# Editing an antibody Fv against a SnoaL-like protein

The target is a SnoaL-like domain-containing protein from Alphaproteobacteria, and the sequence used may cover just one domain. The site spans three helical stretches and their adjoining loops, where acidic side chains lie among small hydrophobic ones.

Target sequence: MTIDAKTFIDALRTLEDNSDVEPIAALFADGAEISNPLVEHGGRDGAAAFWTAYRGTFDSIHSEFRNIVEQDGVALLEWVSEGSVDGKDVRYGGVSVIESGERGITVFRTYFDPAKIGRVMSADVG

Starting Fv: VH: DVQLQESGPGLVKPSQSLSLTCSVTGYSITPDDFSSWIRQFPGNKLEWMGYIYGEKNTIFNPSLKSRFSITRDTSKNQFFLKLNSVTTEDTATYYCTRKNLDDPRTHFWGQGTSVTVSS VL: DIQLTQTTSSLSASLGDRVTISCRASQDVNILLNWYQQKPDGTVKLLIYYTSNLASGVPSRFTASGSGRDYSLAISNLEQEDIATYFCQQLYRVPYTFGGGTKLEIK

The two are predicted to dock like this:
């Protein structure tokens, strides 16, 4: 089953708004390769663990999507995310790449500046 | 063989609390498991009640509001349901279930336990 | 809440037949839909997860498809062991509701 951008975005909003991890994790095929600059080496962890860690990073988080390009089972999504980490406001942008196979998402890669999140989470900034 | 077995009282009086246990054998509960409760009313209607994932990530059916909770004790390989202030409308067969989204081909259901709420 | 309608509550078929069971959602459930079999003794097992994927141990004569709001389960070459009630469930949005069930009898 090929997962389109709308399906992914709807599931992500459920996670961000309600902390319900099951819908977004369900979109991923077993053994999917998942990476971003913050949770780079979660290798053997599945999608549910990855997205739980993502949501748990933030007190609140909301992502808006801008440019979306889909072709041949690949989706590229440009986004801006806004929320808070440990009571401090955060706003950052990035791009996510989704590759889908017959059993769901097989590759999920996210590109953003980790210093935008790391700096907010670090006490040495203040 | 993985088995889930529900246990608890078969009869509960209105306004009391219902407590059920799901005992898991043949498999050790992990943090990556989704442990859920589902009930089936007379007339065969199924209702999803909620899940617990990890240590404390719980999501419940809004229809149950604050009456319902799920807890999990991995040292006993068990998870639990508590439903407060029951009425006759809580009469149902209660099933516990387990799934792990890293292996979605397997989704285990318990045998079900019948609970009647009656004076 | 998302309502799932299984229009046919009961159907009767002969051994060797092919039957199709429908499930229609009140809104798009984005392929997040499972099918379950409940035997007469009350035991339940997963047949199909996420629209069309066979669960472990399910014979290939079970197939399923769908998208958006419309989903179906097909059973080919009906066997006596297929006497059961079949339920759909959506996993798109809490509460994760079930259809009303379709009881299959072999005549």
């Amino acid at each position: 089953m090929t997962i389109d951008a709308k399906t992914f975005i709807d599931a992500l909003r459920t996670l961000e708004d309600n902390s319900d991890v099951e819908p977004i994790a369900a979109l991923f095929a077993d053994g999917a390769e998942i990476s971003n600059p913050l949770v780079e080496h979660g290798g053997r962890d599945g999608a549910a663990a990855f997205w739980t860690a993502y949501r748990g990073t933030f007190d609140s988080i909301h992502s808006e999507f801008r440019n979306i390009v889909e072709q041949d089972g690949v989706a590229l999504l440009e986004w801006v995310s806004e929320g808070s980490v440990d009571g401090k406001d955060v706003r950052y942008g990035g791009v996510s790449v989704i590759e889908s196979g017959e059993r769901g998402i097989t590759v999920f890669r996210t590109y953003f500046d980790p210093a935008k999140i790391g700096r907010v989470m670090s006490a040495d900034v203040g | 063989d993985v088995q889930l077995q529900e246990s608890g009282p078969g009869l509960v009086k209105p306004s009391q609390s219902l407590s059920l246990t799901c005992s898991v054998t043949g498999y050790s509960i992990t943090p990556d498991d989704f442990s859920s409760w589902i009930r089936q009313f007379p007339g065969n209607k199924l209702e999803w009640m909620g899940y617990i994932y990890g240590e404390k990530n719980t999501i419940f059916n809004p229809s149950l509001k604050s009456r319902f909770s799920i807890t999990r004790d991995t040292s006993k390989n068990q998870f639990f349901l508590k439903l407060n202030s029951v009425t006759t409308e809580d009469t149902a067969t209660y099933y516990c279930t387990r799934k792990n989204l890293d292996d979605p081909r397997t989704h285990f259901w318990g045998q079900g336990t019948s609970v009647t709420v009656s004076s | 809440d998302i309502q799932l309608t299984q229009t046919t509550s009961s159907l009767s078929a002969s051994l060797g037949d092919r039957v199709t069971i429908s499930c229609r959602a009140s809104q798009d459930v984005n392929i997040l839909l499972n099918w379950y079999q409940q035997k007469p003794d009350g035991t339940v097992k997963l047949l199909i997860y996420y629209t069309s994927n066979l669960a472990s141990g399910v014979p290939s004569r079970f197939t399923a498809s769908g998208s958006g709001r419309d989903y179906s389960l097909a059973i080919s070459n009906l066997e006596q062991e297929d006497i059961a009630t079949y339920f759909c469930q959506q996993l798109y949005r809490v509460p994760y509701t079930f259809g009303g069930g379709t009881k299959l009898e072999i005549k």

All structures and outcomes here come from computational prediction, and none has been checked by experiment. Binder residues carry H: for the heavy chain or L: for the light chain, and target residues have no prefix. Numbering runs sequentially along each chain and follows no antibody scheme.

In the starting model, H:Y51 and L:Y96 both hydrogen bond to target D20, and H:K99 forms a salt bridge with E22. H:F34 and H:Y53 cover V21 and A48, while the light chain extends across P23, A26 and L27 to T7 and D10. Each design is made from, and compared with, the best one so far, called the parent.

## CDR-L2, CDR-H3 and neighbouring loops

Design 1 makes the edit L:N53W in CDR-L2, and computed binding is essentially unchanged. The asparagine only grazes target M1 and R103, whereas the tryptophan rests against E102 and R103. This added contact lies at the rim of the site, where it appears to be worth little. The starting Fv remains the parent.

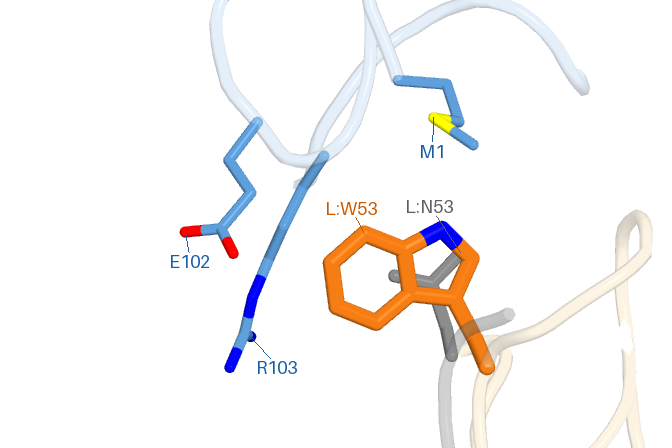
L:N53W beside target M1, E102 and R103, with the old side chain in gray, the new one in orange and target residues in blue. These views use one predicted model apiece and draw its polar contacts as dashes; a bond that most other predictions lack is treated as absent in the text.

Design 2 introduces H:L101Y in CDR-H3 and is predicted to improve binding. The leucine lies against target E22 and A25. The tyrosine lies against E22 and A26 and also hydrogen bonds to E22. A ring tipped with a hydroxyl plausibly suits this helix because it can cover exposed alanines while offering a partner to nearby polar groups, which leucine cannot do. The edit is carried forward.

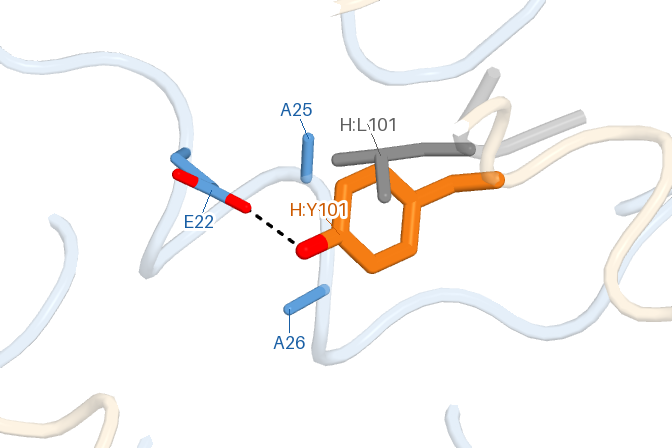
H:L101Y with target E22, A25 and A26.

Design 3 combines H:F34Y/H:I59F/L:L32F, and predicted affinity decreases sharply. In the parent, H:F34 in CDR-H1 sits against target V21, E22 and A48, H:I59 in CDR-H2 meets D20, and L:L32 in CDR-L1 meets L27. The variant cannot be placed reliably on the target, so there are no new contacts to interpret. All three edits enlarge a side chain that already touches the target, making crowding a reasonable guess, but none can be singled out. Design 2 stays the parent.

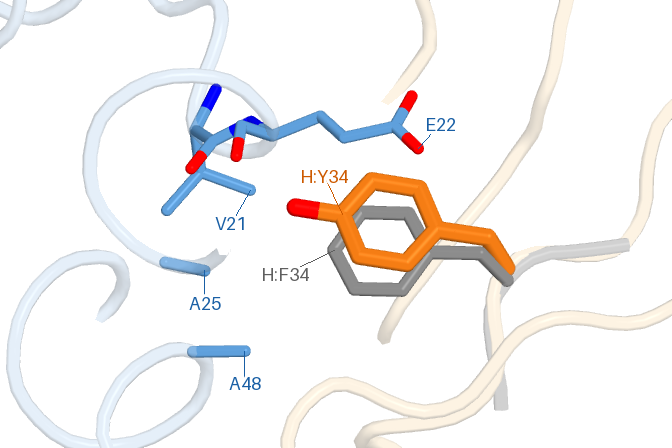
H:F34Y, laid onto the parent's pose, with target V21, E22, A25 and A48.

Design 4 carries H:D102H/L:D28Y/L:L91W and scores above the parent. In CDR-H3, H:D102 only skirts target D30, G46 and A47, whereas the histidine rests on D30 and hydrogen bonds to it. In CDR-L1, L:D28 has no consistent partner, and the tyrosine reaches K6. In CDR-L3, L:L91 brushes P23, and the larger tryptophan lies against E22 and A26.

Elsewhere, L:N30 gains a hydrogen bond to T7, L:L32 contacts P23 and L:V94 contacts D20. Removing an aspartate near D30 may relieve charge repulsion, and the two light-chain rings may fill loosely occupied space, although this design cannot divide the credit. All three edits pass into the new parent.

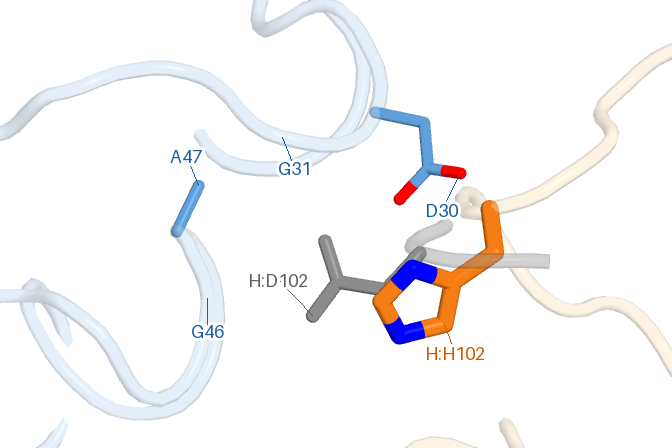
H:D102H with target D30, G31, G46 and A47.

## Around target D20 and A26

Design 5 makes the edits H:Y51H/H:I59H/H:H102R, and computed binding goes down steeply. The parent's H:Y51, in CDR-H2, lies against target D20 and E22 and hydrogen bonds to D20 and to the backbone of V21 and E22. Histidine there bonds to D20 and E22 but loses the packing and the backbone bonds. H:H59 keeps the isoleucine's contact with D20 and adds bonds to the backbone of N18 and D20. H:R102 gives up D30 for the backbone of D45.

The Fv also shifts on the target, with H:F34 losing A48 and H:Y101 losing E22. The new hydrogen bonds apparently do not make up for the disturbed fit. Design 4 remains the parent.

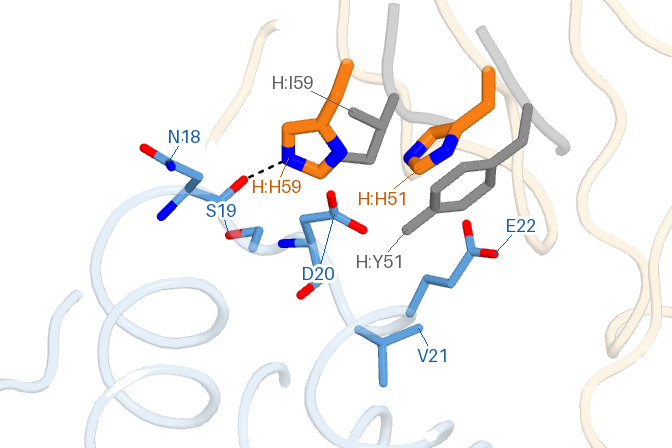
H:Y51H/H:I59H with target N18, S19, D20, V21 and E22.

Design 6 places L:V94R in CDR-L3 and is expected to hurt binding badly. The valine sits against target D20, and with arginine the model finds no dependable arrangement of the complex. A positive charge beside an aspartate looks attractive, but this long side chain may not fit where H:Y51 and L:Y96 already converge on D20. The edit is dropped.

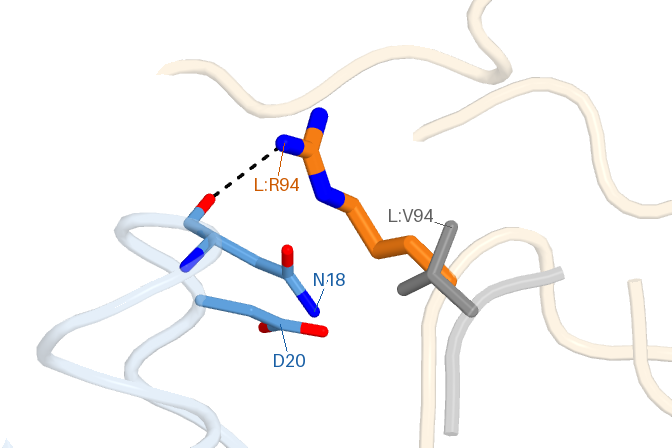
L:V94R with target N18 and D20.

Design 7 takes H:Y51H alone and scores far below the parent. The tyrosine's network with target D20, V21 and E22 gives way to a complex too uncertain to read. Histidine is shorter and probably cannot span the same partners from the same position. This edit is thus enough for a large predicted loss, though that does not show that the other edits in design 5 are harmless. The parent keeps its tyrosine.

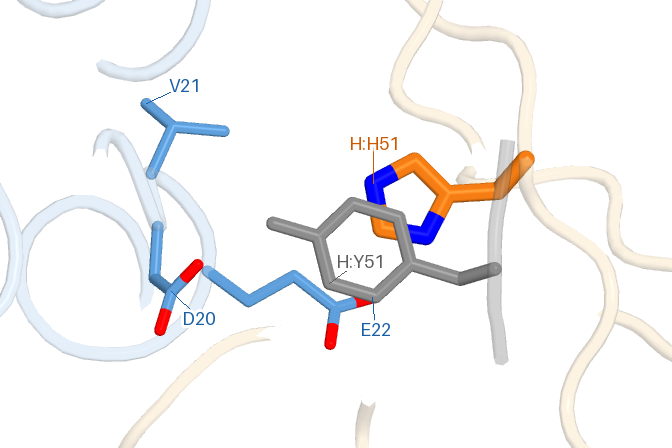
H:Y51H with target D20, V21 and E22.

Design 8 introduces L:Y50A in CDR-L2, and predicted affinity holds about level. The tyrosine touches target M1 and A26 and hydrogen bonds to the A26 backbone, while alanine retains only a glancing contact with M1. The contacts do not explain why so much can be removed at so little cost, and they show that a modelled hydrogen bond need not be an important one. The parent is unchanged.

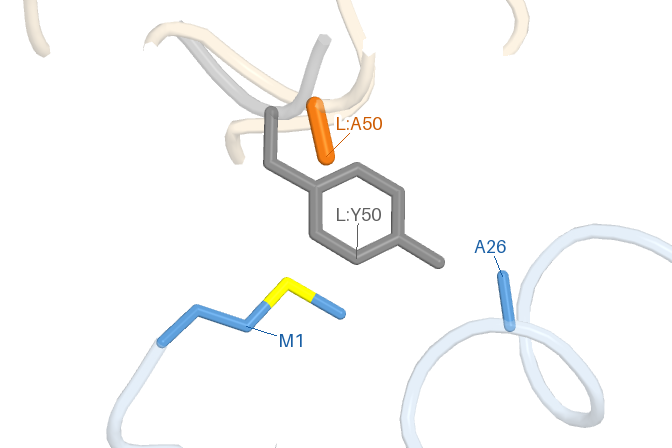
L:Y50A with target M1 and A26.

Design 9, H:Y51F, is predicted to impair binding severely. Phenylalanine keeps the ring that lies on target D20 and E22 in the parent but lacks the hydroxyl for hydrogen bonding, and no trustworthy placement emerges. Taken with the histidine result, this suggests that the position needs a polar group held at tyrosine's full reach. Design 4 continues as the parent.

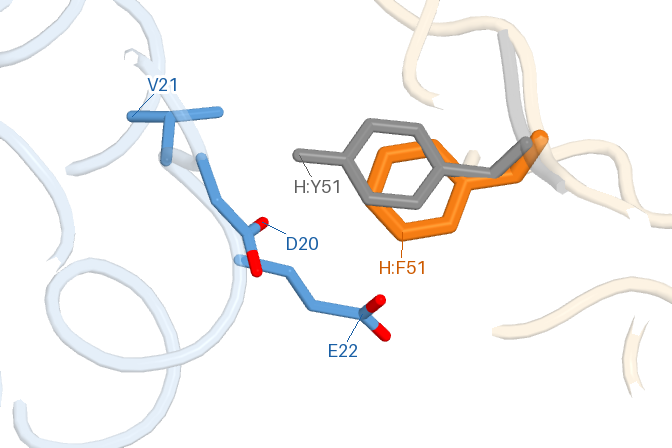
H:Y51F, laid onto the parent's pose, with target D20, V21 and E22.

## The CDR-H1 and CDR-H3 side

Design 10 makes the edit H:D32Y in CDR-H1, and computed binding goes down by a wide margin. The aspartate hardly reaches target D45. The tyrosine settles against it, and the backbone of L:Y92 gains a hydrogen bond to T14. These added contacts do not account for the loss. The aspartate might help shape its own loop, but that is conjecture. The edit is not kept.

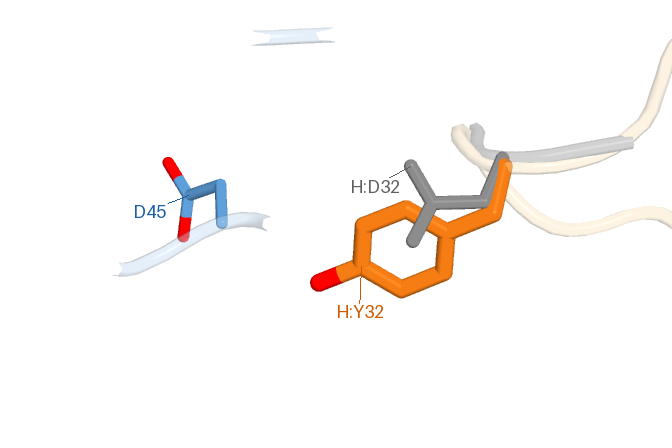
H:D32Y with target D45.

Design 11 combines H:F34S/H:Y101F/L:V94W, and predicted affinity decreases. H:S34 trades the phenylalanine's coverage of target V21, E22 and A48 for a hydrogen bond to E22. H:F101 loses the tyrosine's bond to E22 and its contact with A26, lying against V21, E22, A25 and A48. L:W94 touches N18 as well as the valine's partner, D20.

The neighbours adjust too. H:Y53 leaves A48 and the A49 backbone for contact with V21 and a bond to T52, L:Y96 gains contact with E22, and H:H102 loses its bond to D30. Losing the ring at H:F34 or the bond to D30 could each matter, but the effects cannot be separated. None of these edits is retained.

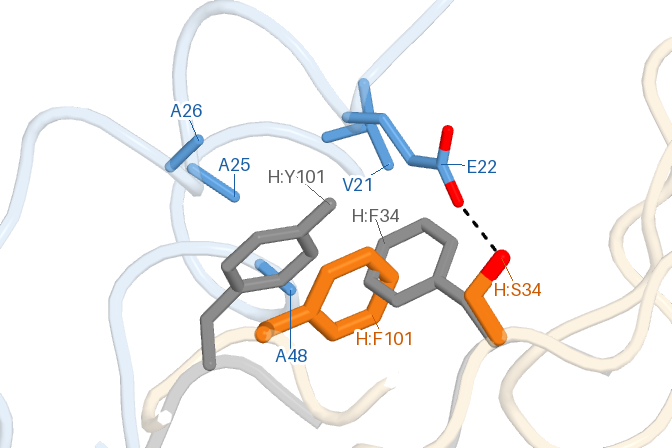
H:F34S/H:Y101F with target V21, E22, A25, A26 and A48.

Design 12 carries H:H102N and scores below the parent. Histidine rests on target D30 and hydrogen bonds to it, whereas asparagine makes only faint contact with D30, D45 and G46. Since asparagine is neutral, simply avoiding a negative charge here does not seem sufficient, and the ring's reach and bonding geometry probably count. This supports a role for histidine in design 4 without settling what the other two edits add. H:H102 stays.

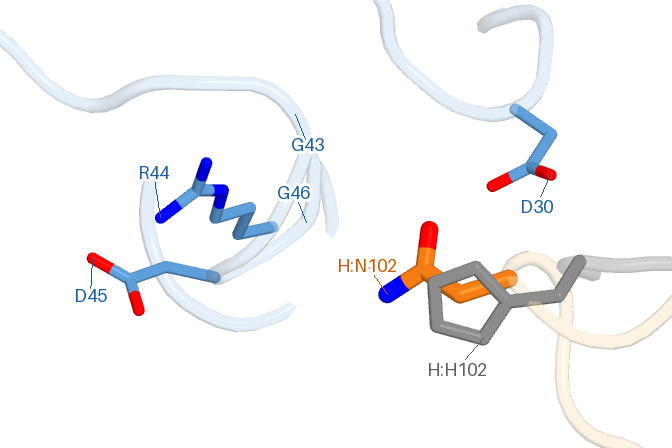
H:H102N with target D30, G43, R44, D45 and G46.

## Along CDR-L3

Design 13 introduces L:V94I and leaves computed binding about where it is. Isoleucine preserves the valine's contact with target D20 and extends to N18. Set beside the arginine result, this suggests that the position accepts a slightly larger branched hydrophobic residue but gains nothing clear from it. The parent keeps valine.

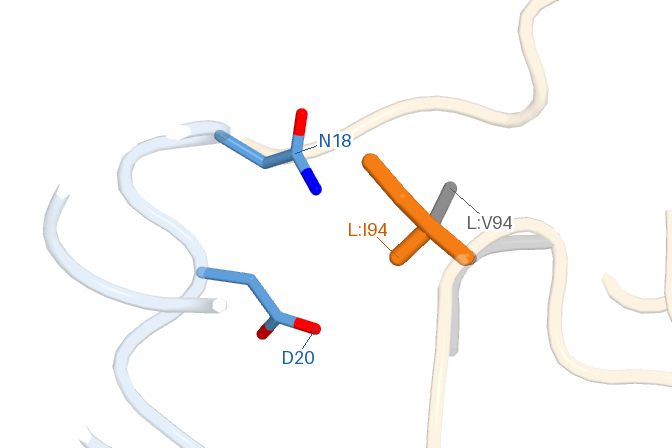
L:V94I with target N18 and D20.

Design 14, L:Y92L, is expected to help binding. The tyrosine lies against target D10 and hydrogen bonds to it. Leucine keeps the packing and loses that bond, while its backbone bonds to T14. Across the interface, H:Y53 gains V21, H:F34 loses A48, and H:Y101 leaves E22 for contact with A25 and a bond to the A47 backbone.

The smaller side chain may let the whole Fv settle more favourably. The T14 bond is no guarantee of a gain, since it also appears in design 10. The rearrangement further suggests that H:Y101 does not depend on bonding to E22 in particular. This design becomes the parent.

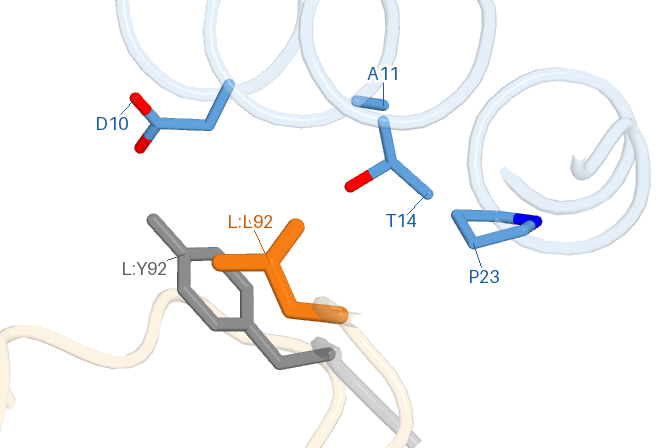
L:Y92L with target D10, A11, T14 and P23.

Design 15 makes the edit L:Y96R and scores about level with the parent. The tyrosine hydrogen bonds to target D20 and E22 and rests against D20, while arginine forms salt bridges with both. The added attraction may be offset by lost ring packing and the cost of stripping water from charged groups. The edit is not carried forward.

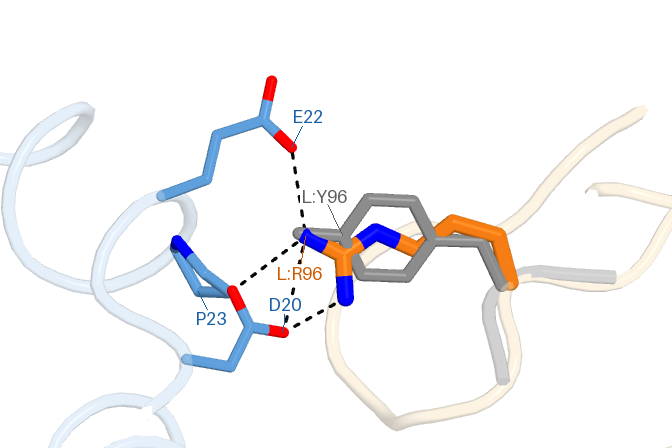
L:Y96R with target D20, E22 and P23.

## The whole interface

Design 14 is the best overall and scores far above the starting Fv. It carries H:L101Y/H:D102H/L:D28Y/L:L91W/L:Y92L.

Final Fv: VH: DVQLQESGPGLVKPSQSLSLTCSVTGYSITPDDFSSWIRQFPGNKLEWMGYIYGEKNTIFNPSLKSRFSITRDTSKNQFFLKLNSVTTEDTATYYCTRKNYHDPRTHFWGQGTSVTVSS VL: DIQLTQTTSSLSASLGDRVTISCRASQYVNILLNWYQQKPDGTVKLLIYYTSNLASGVPSRFTASGSGRDYSLAISNLEQEDIATYFCQQWLRVPYTFGGGTKLEIK

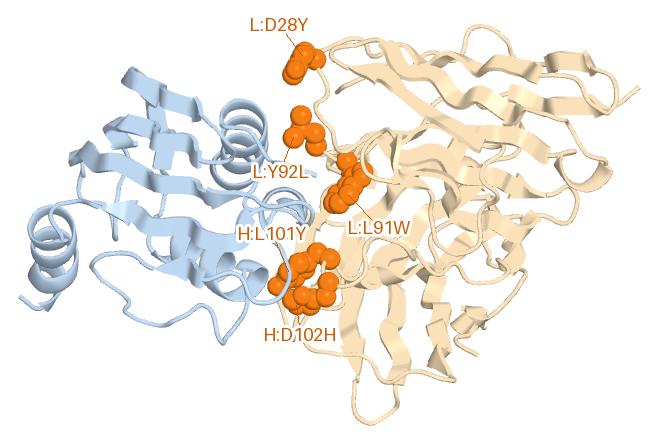
The final complex, with the target in pale blue, the binder in pale orange and side chains that differ from the start as orange spheres.

## What this target wants from a binder

The predictions favour well-placed hydrogen bond donors around target D20 and E22. The clearest need is tyrosine at H:51, where neither histidine nor phenylalanine substitutes. Tyrosine and arginine serve about equally at L:96. H:K99 pairs with E22 and H:Y53 covers V21 and A48, although neither is tested by an edit. H:F34 lies on V21 and E22, and its replacements appear only in combinations that score lower.

Around this centre, the predictions favour tyrosine at H:101 over the alanine patch of A25, A26, A47 and A48, histidine at H:102 facing D30, and leucine at L:92 beside D10. Aromatic residues at L:28 and L:91 belong to a favourable combination, with their separate value unknown. A compact branched side chain, valine or isoleucine, suits L:94.

The edits to avoid on predicted binding are arginine at L:94, tyrosine at H:32, asparagine at H:102 and the joint enlargement of H:34, H:59 and L:32. In CDR-L2, neither removing a ring at L:50 nor adding one at L:53 makes much computed difference. Although the site is acidic, added positive charge brings no predicted gain in these designs, and the fit of each side chain appears to matter more.